An arginine stood out on the helical face of the target, HxsD, a His-Xaa-Ser system protein from Phascolarctobacterium succinatutens. It lay between an acidic stretch and a run of isoleucines, opposite a two-helix minibinder of 65 residues. All structures and binding effects described here came from computation, not measurement.

Target sequence: MENFEFERIASNVYKLWLCKKMYDKTAILNASYKNSDKAYFKLDVADDTHVAVIIKFKKEVSNIEVEHFIDDFCNEVIDQQIRLDLDVRTYDIKKIIYEKAFSALKVKK

Starting binder: MISEELLQKLVNLKDSAYEPAYKTAAKEYRKDNPDREKIEKLAYQLLDPALDVILKIIEEAEENQ

The two are predicted to dock like this:
């Protein structure tokens, strides 16, 4: 999904929907942490297929600033999800290297 | 047990495959209607050849012992 759905639910408070099949809670939390200087974040249950991210900005923001922030935040969620997926795979590769090293046990002299 | 120097070279080879896999996944995630499982498969296809090379290097090192 190239555009993420969001809506304003109060002054300086926005709700963003992220698909659970695409994005792990860990990726969303990591992206939230990296942006915590600008807003408070709260994850809420939207439904069986989506997580709601409640974003409360610490300062007054224009509509243009909100759109820019949400684009940047969603790109950060994507980057965090990719890192999680690749970290799982590279850990497996590193584990195989280690196991092969042990299976080839040779005394160094 | 293979040397620490060889182990480090194998880890570096693994890491050098990481960047193209990351860039490919990032590009696919930003396309229309991305599919996480498909993107993971593409990224792993870039990583897995490095594993095959690593295994071959280990086998050759064992044959030369």
């Amino acid at each position: 999904m190239e555009n993420f759905e969001f809506e304003r639910i109060a002054s300086n408070v926005y709700k963003l929907w992220l698909c659970k099949k695409m994005y792990d809670k860990t990726a969303i939390l990591n992206a939230s942490y990296k942006n915590s200087d600008k807003a408070y974040f709260k994850l809420d249950v939207a439904d069986d297929t989506h997580v709601a991210v409640i974003i409360k900005f610490k300062k007054e923001v224009s509509n243009i600033e909100v759109e820019h922030f949400i684009d940047d935040f969603c790109n950060e969620v994507i980057d965090q999800q990719i890192r999680l997926d690749l970290d799982v795979r590279t850990y497996d590769i590193k584990k195989i290297i280690y196991e092969k090293a042990f299976s080839a046990l040779k005394v160094k002299k | 047990m293979i040397s620490e120097e060889l182990l480090q070279k194998l880890v570096n080879l693994k890491d050098s495959a990481y960047e193209p896999a990351y860039k490919t996944a990032a590009k696919e995630y930003r396309k229309d209607n991305p599919d996480r499982e498909k993107i993971e498969k593409l990224a792993y296809q870039l990583l897995d050849p490095a594993l095959d090379v690593i295994l071959k290097i280990i086998e050759e090192a064992e044959e030369n012992q």

In the starting model, that arginine, target R89, met binder Y44, L47 and D48. Each trial applied one or more swaps to the baseline, the best design up to that point.

## Trial 1

M1D/Y18F/D32R was predicted to weaken binding sharply, and gave no reliable complex. Binder Y18, in helix 1, had rested on target L86 and T90 and hydrogen-bonded to D87, which phenylalanine cannot do. In the binder's loops, M1 had grazed target L105, and D32 had sat near the like-charged target E2. No single swap could be blamed, and all were dropped.

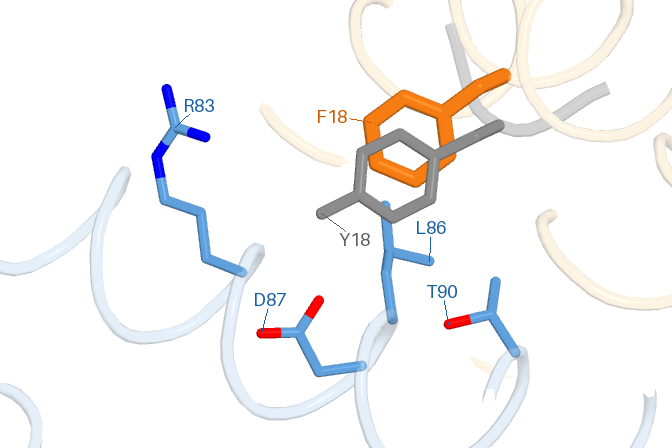
Y18F overlaid on the baseline pose by target L86, D87 and T90, with the old side chain gray, the new one orange and target residues blue. Throughout, dashed lines are the polar contacts of just the one model drawn; the text counts only contacts that most of the models share.

## Trial 2

E59A appeared beneficial to predicted binding and became the baseline. Neither side chain at this helix 2 position held a steady contact with the target. Elsewhere, binder L7 gained packing against target I97, so any benefit was probably indirect, perhaps through alanine's preference for helices.

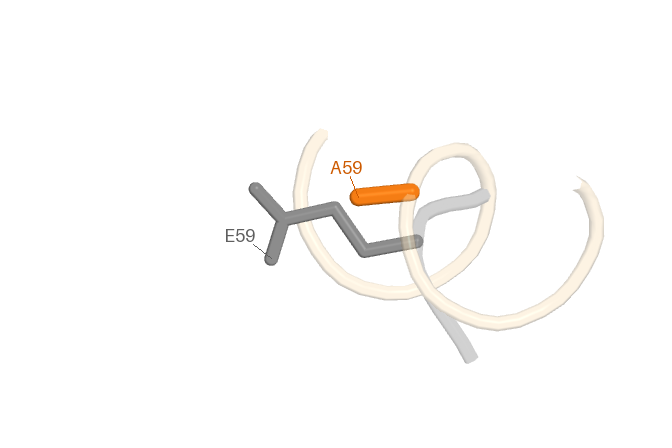
E59A, with the old binder overlaid on the new pose and no target residue near enough to show.

## Trial 3

With P34D/L47F/L51N in place, predicted binding fell steeply, and the baseline stayed. Binder P34 had lain against target M22, while L47 and L51 in helix 2 had covered target R89, T90 and I93. The variant could not be placed with confidence. Polar groups at formerly hydrophobic contacts may have hurt, as may the extra bulk at 47.

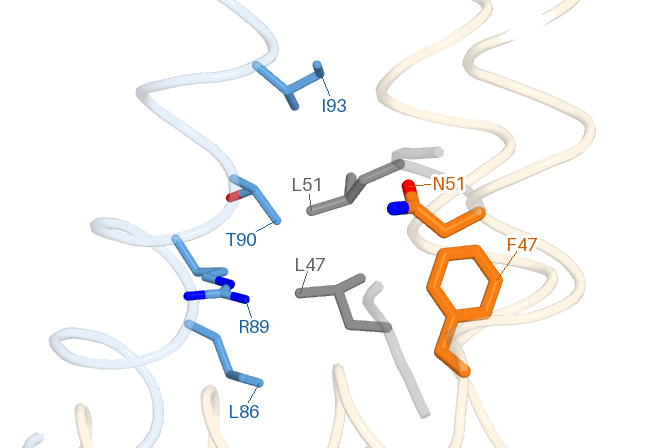
L47F and L51N overlaid on the baseline pose by target R89, T90 and I93.

## Trial 4

Modelled binding with L10F/Y29F/Y44W worsened greatly, and the swaps were discarded. Binder L10 had only brushed target I97. Binder Y29 had nestled among target M22, Y23, I78 and I82, and Y44 had packed against target L86 and R89 while hydrogen-bonding to the D85 backbone. The swaps removed hydroxyls and added bulk, but no dependable pose showed which mattered.

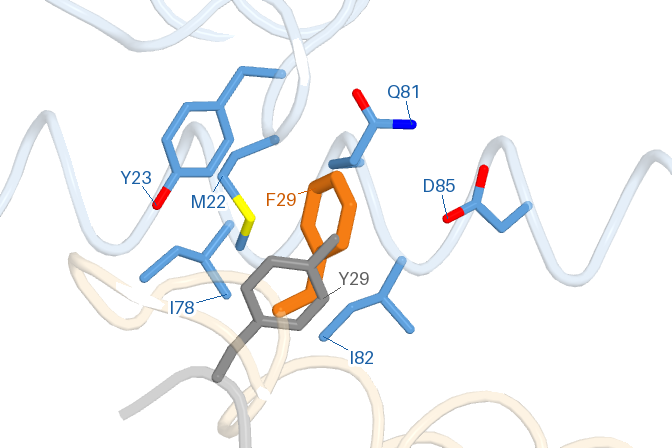
Y29F overlaid on the baseline pose among target M22, Y23, I78 and I82.

## Trial 5

V11I was judged neutral for predicted binding and was not kept. This helix 1 position made no lasting target contact with either side chain, so the added carbon apparently had nothing to bury against.

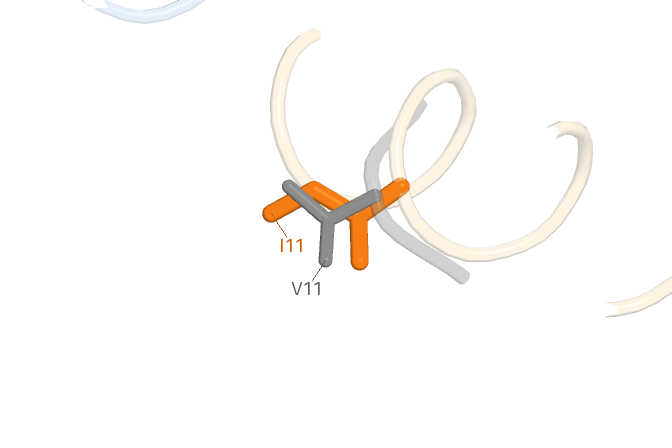
V11I, with no target residue near enough to show.

## Trial 6

The Y29I/R30S/D35Y variant was predicted to be a far weaker binder than the baseline, which stood. Isoleucine removed the ring that had fitted beside target M22, Y23, I78 and I82. Serine removed the arginine that had hydrogen-bonded to target N75 and paired with D79. Binder D35 had merely skimmed target M22. No credible complex emerged, and the effects could not be separated.

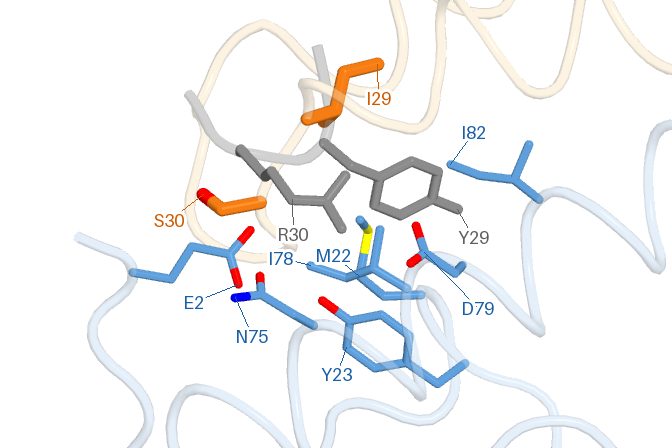
Y29I and R30S overlaid on the baseline pose by target M22, Y23, N75, I78, D79 and I82.

## Trial 7

L7N/R30I/L55M sent predicted affinity far down and was set aside. Binder L7 had packed against target I97 and A101, a greasy surface ill suited to asparagine. Binder R30 again lost its polar end, and L55 had lain on target I93 and I96. With the pose uncertain, the cause stayed open.

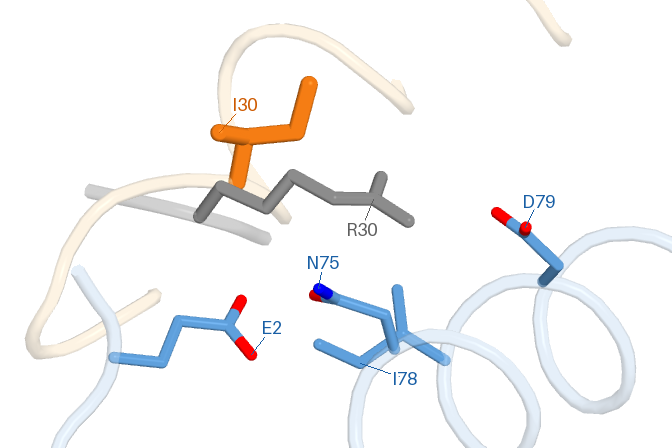
R30I overlaid on the baseline pose by target N75, I78 and D79.

## Trial 8

I2L/A21V/I54F appeared highly detrimental to modelled binding and was not adopted. Binder I2 had touched target K100, A21 had sat against target L86, and I54 against target I93 and I97. Larger side chains at 21 and 54 may have crowded the interface, though no trustworthy pose was available to check.

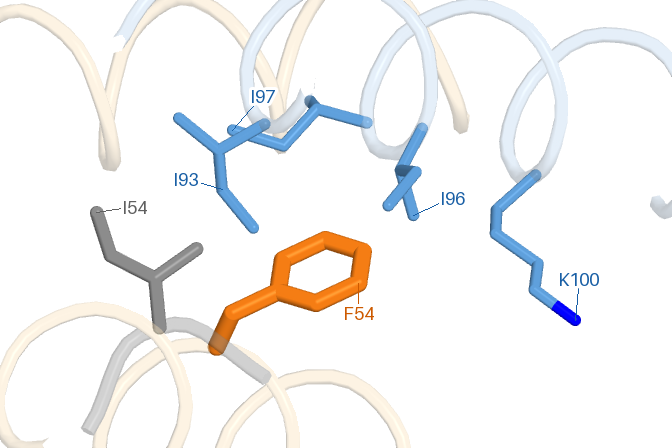
I54F overlaid on the baseline pose by target I93, I96, I97 and K100.

## Trial 9

With I54F alone, predicted binding again fell steeply, leaving the baseline unchanged. The ring still reached target I93 and I97, but binder L7 slipped off target I97 and binder Y18 lost its hydrogen bond to target D87. The ring may have been too bulky to let the helices settle, and could by itself have accounted for the previous result.

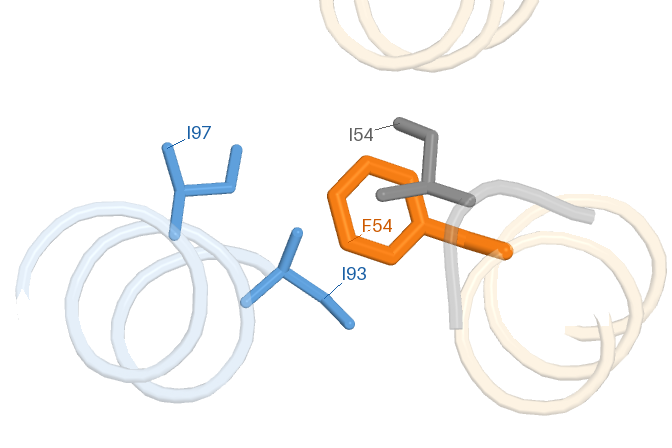
I54F beside target I93 and I97.

## Trial 10

Predicted binding with E62M worsened markedly, so the swap was rejected. Near the end of helix 2, binder E62 had leaned on target K100 and formed a salt bridge with it. Methionine has similar reach but no charge, and the variant found no convincing pose, suggesting that the charge pair helped hold this end in place.

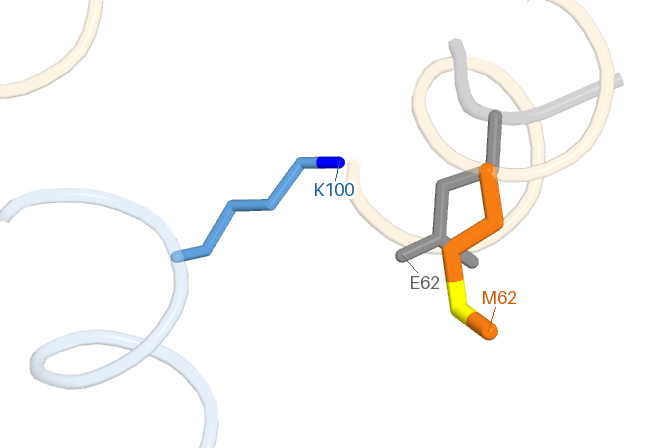
E62M beside target K100.

## Trial 11

D35E was computed to be strongly destabilizing for binding and was dropped. Binder D35, in the loop between the helices, had made only glancing contact with target M22. The swap kept the charge, yet no reliable complex formed. The contacts did not explain this.

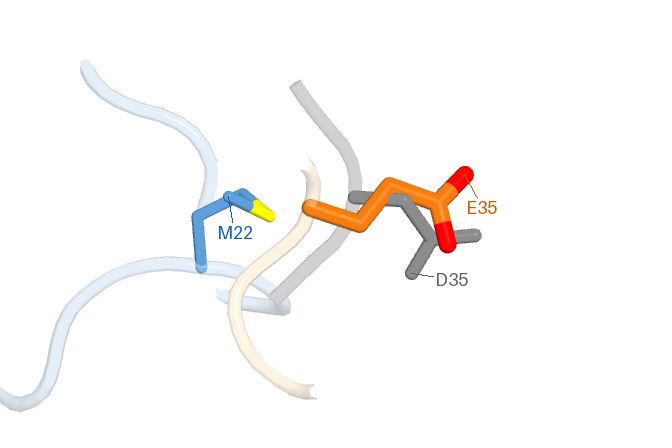
D35E near target M22.

## Trial 12

K14F/E62D was predicted to be a stronger binder and became the baseline. In helix 1, K14 had touched target T90, and F14 extended this to K94, plausibly because a ring could lie along that lysine's carbon chain without repelling it. Binder D62 lost glutamate's packing on target K100 but kept the salt bridge. Neither swap was tested alone.

Elsewhere, binder E4 paired with target K108, binder Y18 packed against target T90, and binder Y29 hydrogen-bonded to target D85. Binder A21 left target L86. The L7 and Y18 contacts lost in trial 9 were lost here too, so they were unlikely to explain that earlier drop on their own.

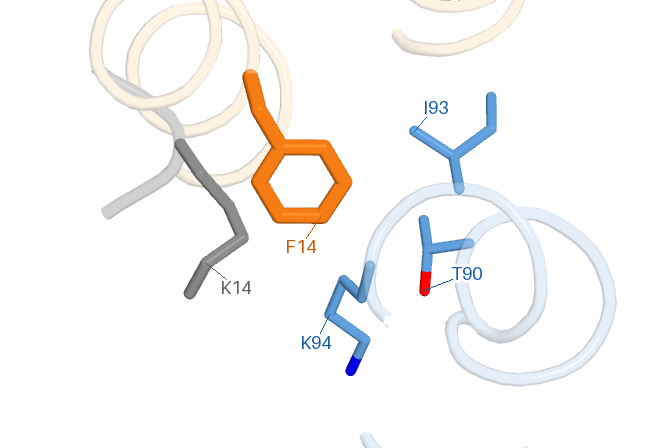
K14F beside target T90, I93 and K94.

## Trial 13

L47V left predicted affinity about level and was not carried forward. Binder L47 had packed against target T90, whereas the shorter valine only brushed L86 and T90. Binder Y29 lost its bond to target D85, but binder Y44, L51 and I54 gained packing on target D85, T90 and I93, respectively, which may have compensated.

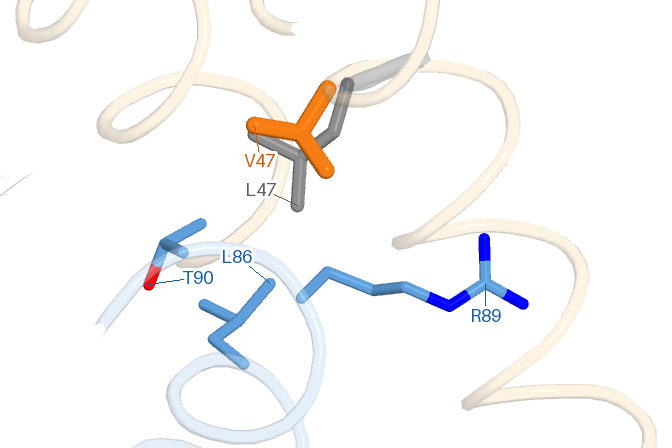
L47V beside target L86, R89 and T90.

## Trial 14

R30L appeared inconsequential for predicted binding, and the baseline stayed. At the end of helix 1, R30 had contacted target M1 and I78, hydrogen-bonded to N75 and formed a salt bridge with D79. Leucine just grazed target N75 and I78. The arginine's network thus seemed dispensable, perhaps because exposed polar groups interact nearly as well with water.

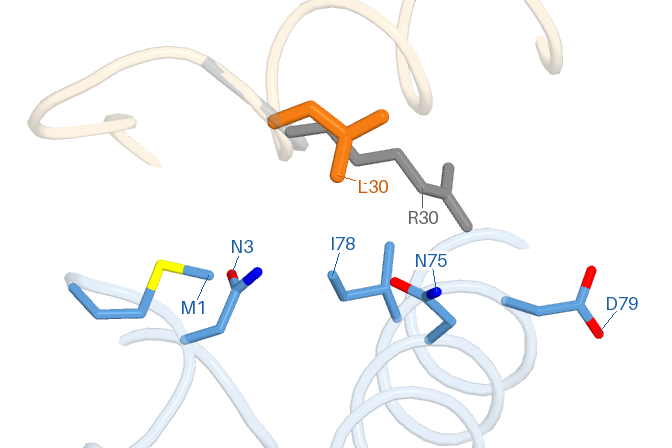
R30L near target M1, N75, I78 and D79.

## Trial 15

With L7M/L51R/I54Y in place, predicted binding dropped heavily, and the set was discarded. Binder M7 kept leucine's contact with target K100 but lost A101. Binder R51 still packed on target R89 and I93, adding a hydrogen bond to the R89 backbone and a salt bridge to D92. Binder Y54 pressed more fully on target I93 and I97. The new contacts did not rescue the design. A ring at 54 was a suspect, given trial 9, but was not isolated here.

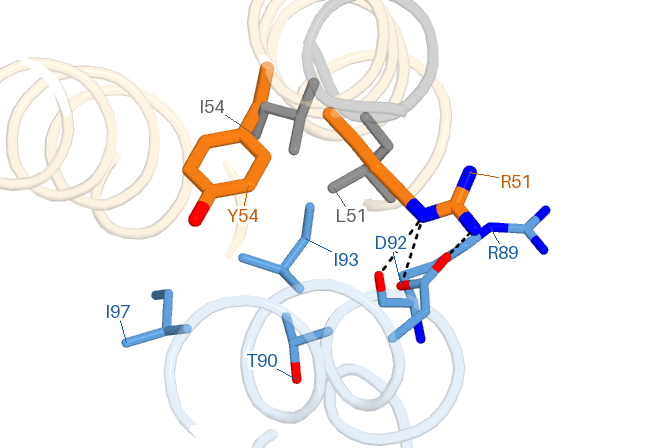
L51R and I54Y beside target R89, D92, I93 and I97.

## Trial 16

Modelled binding with R30K/Q65N held, and neither swap was kept. Lysine retained the charge but only skimmed target N75, without the salt bridge to D79. Binder position 65, the last in the chain, had no steady target contact either way. This again suggested that arginine was not essential at 30.

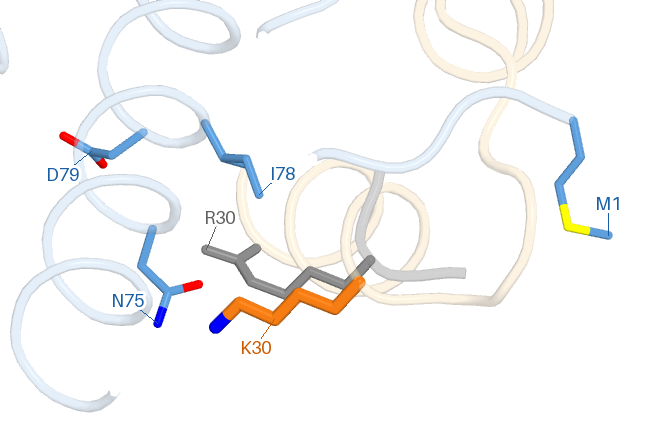
R30K near target M1, N75, I78 and D79.

## Trial 17

R30V/N33Q/D35N was computed to destabilize binding severely and was rejected, with no dependable pose. In the binder's loop, N33 had made a backbone hydrogen bond to target E2, and D35 had brushed target M22. Since leucine and lysine were tolerated at 30, losing the arginine's contacts was an unlikely explanation. Valine's poor fit to helices or a disturbed loop seemed more plausible.

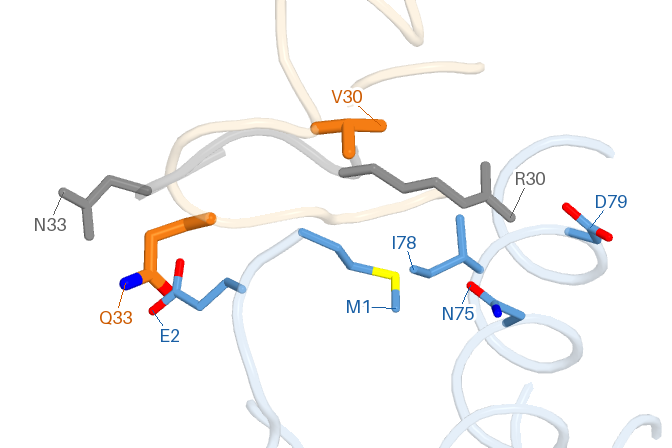
R30V and N33Q overlaid on the baseline pose by target M1, E2, N75, I78 and D79.

## Trial 18

The L7I/Y22F/L51F variant was predicted to bind more strongly and became the baseline. Binder I7 kept leucine's contacts with target K100 and A101. In helix 1, F22 gave up tyrosine's hydrogen bond to target D79 but packed against D79 and R83 as well as I82 and L86. In helix 2, F51 added target T90 to R89 and I93.

Binder F14 also reached target I93, and binder Y29 traded its bond to target D85 for one to the M22 backbone, while binder L47 left target T90. Broader nonpolar coverage plausibly drove the gain, though no swap could be credited alone.

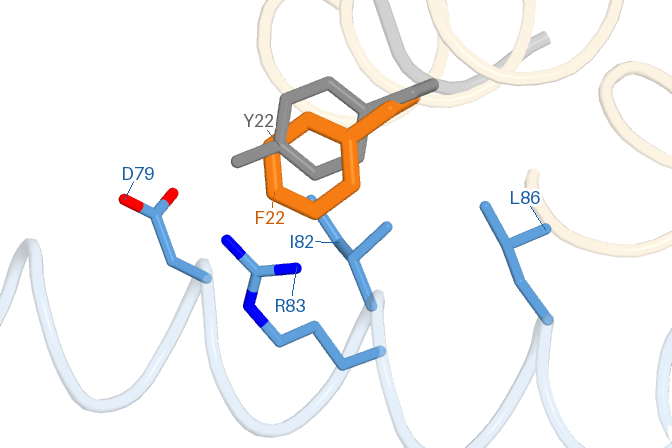
Y22F beside target D79, I82, R83 and L86.

## Trial 19

E63A left predicted affinity essentially flat and was not kept. Neither residue at this helix 2 position touched the target steadily. Unlike in trial 2, replacing a non-contacting glutamate brought no clear benefit.

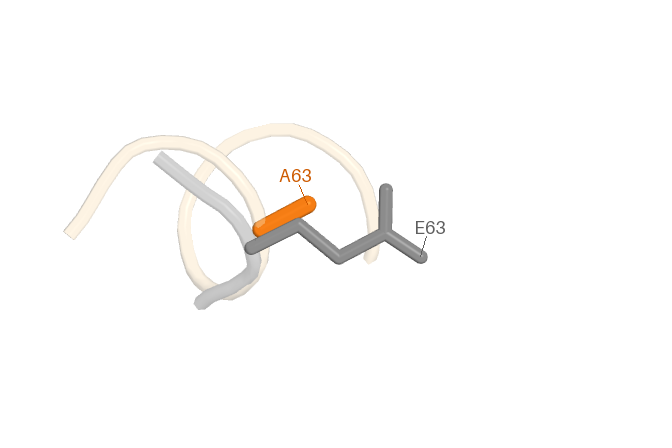
E63A, with no target residue near enough to show.

## What the predictions favored

The best design came from trial 18 and carried L7I/K14F/Y22F/L51F/E59A/E62D. It had a confidently modelled interface and was predicted to bind far better than the start.

Final binder: MISEELIQKLVNLFDSAYEPAFKTAAKEYRKDNPDREKIEKLAYQLLDPAFDVILKIIAEADENQ

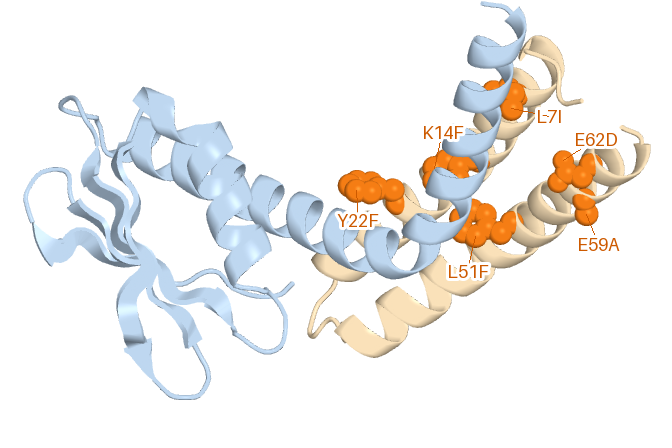
The final complex, with the target pale blue, the binder pale orange and side chains that differ from the start as orange spheres.

The predictions favored nonpolar cover along target I82, L86, T90, I93 and I97. Phenylalanines at binder 14, 22 and 51 supplied it, although each arrived with other swaps, alongside aliphatic residues at 7, 10, 47, 54 and 55. Binder Y29 sat by target M22, Y23, I78 and I82, and Y44 lay on target R89 while bonding to the D85 backbone.

Around this core, the models favored an acid at binder 62 facing target K100. Binder E4, R36 and D48 also paired with target K108, D24/D85 and R89, respectively, but were never varied. Position 30 tolerated leucine or lysine, and 47 tolerated valine.

The clearest things to avoid, by prediction, were a ring at binder 54, an uncharged residue at 62, and even a conservative change to D35. Polar swaps at 7 and 51 also looked unfavorable, though they were seen only in combination.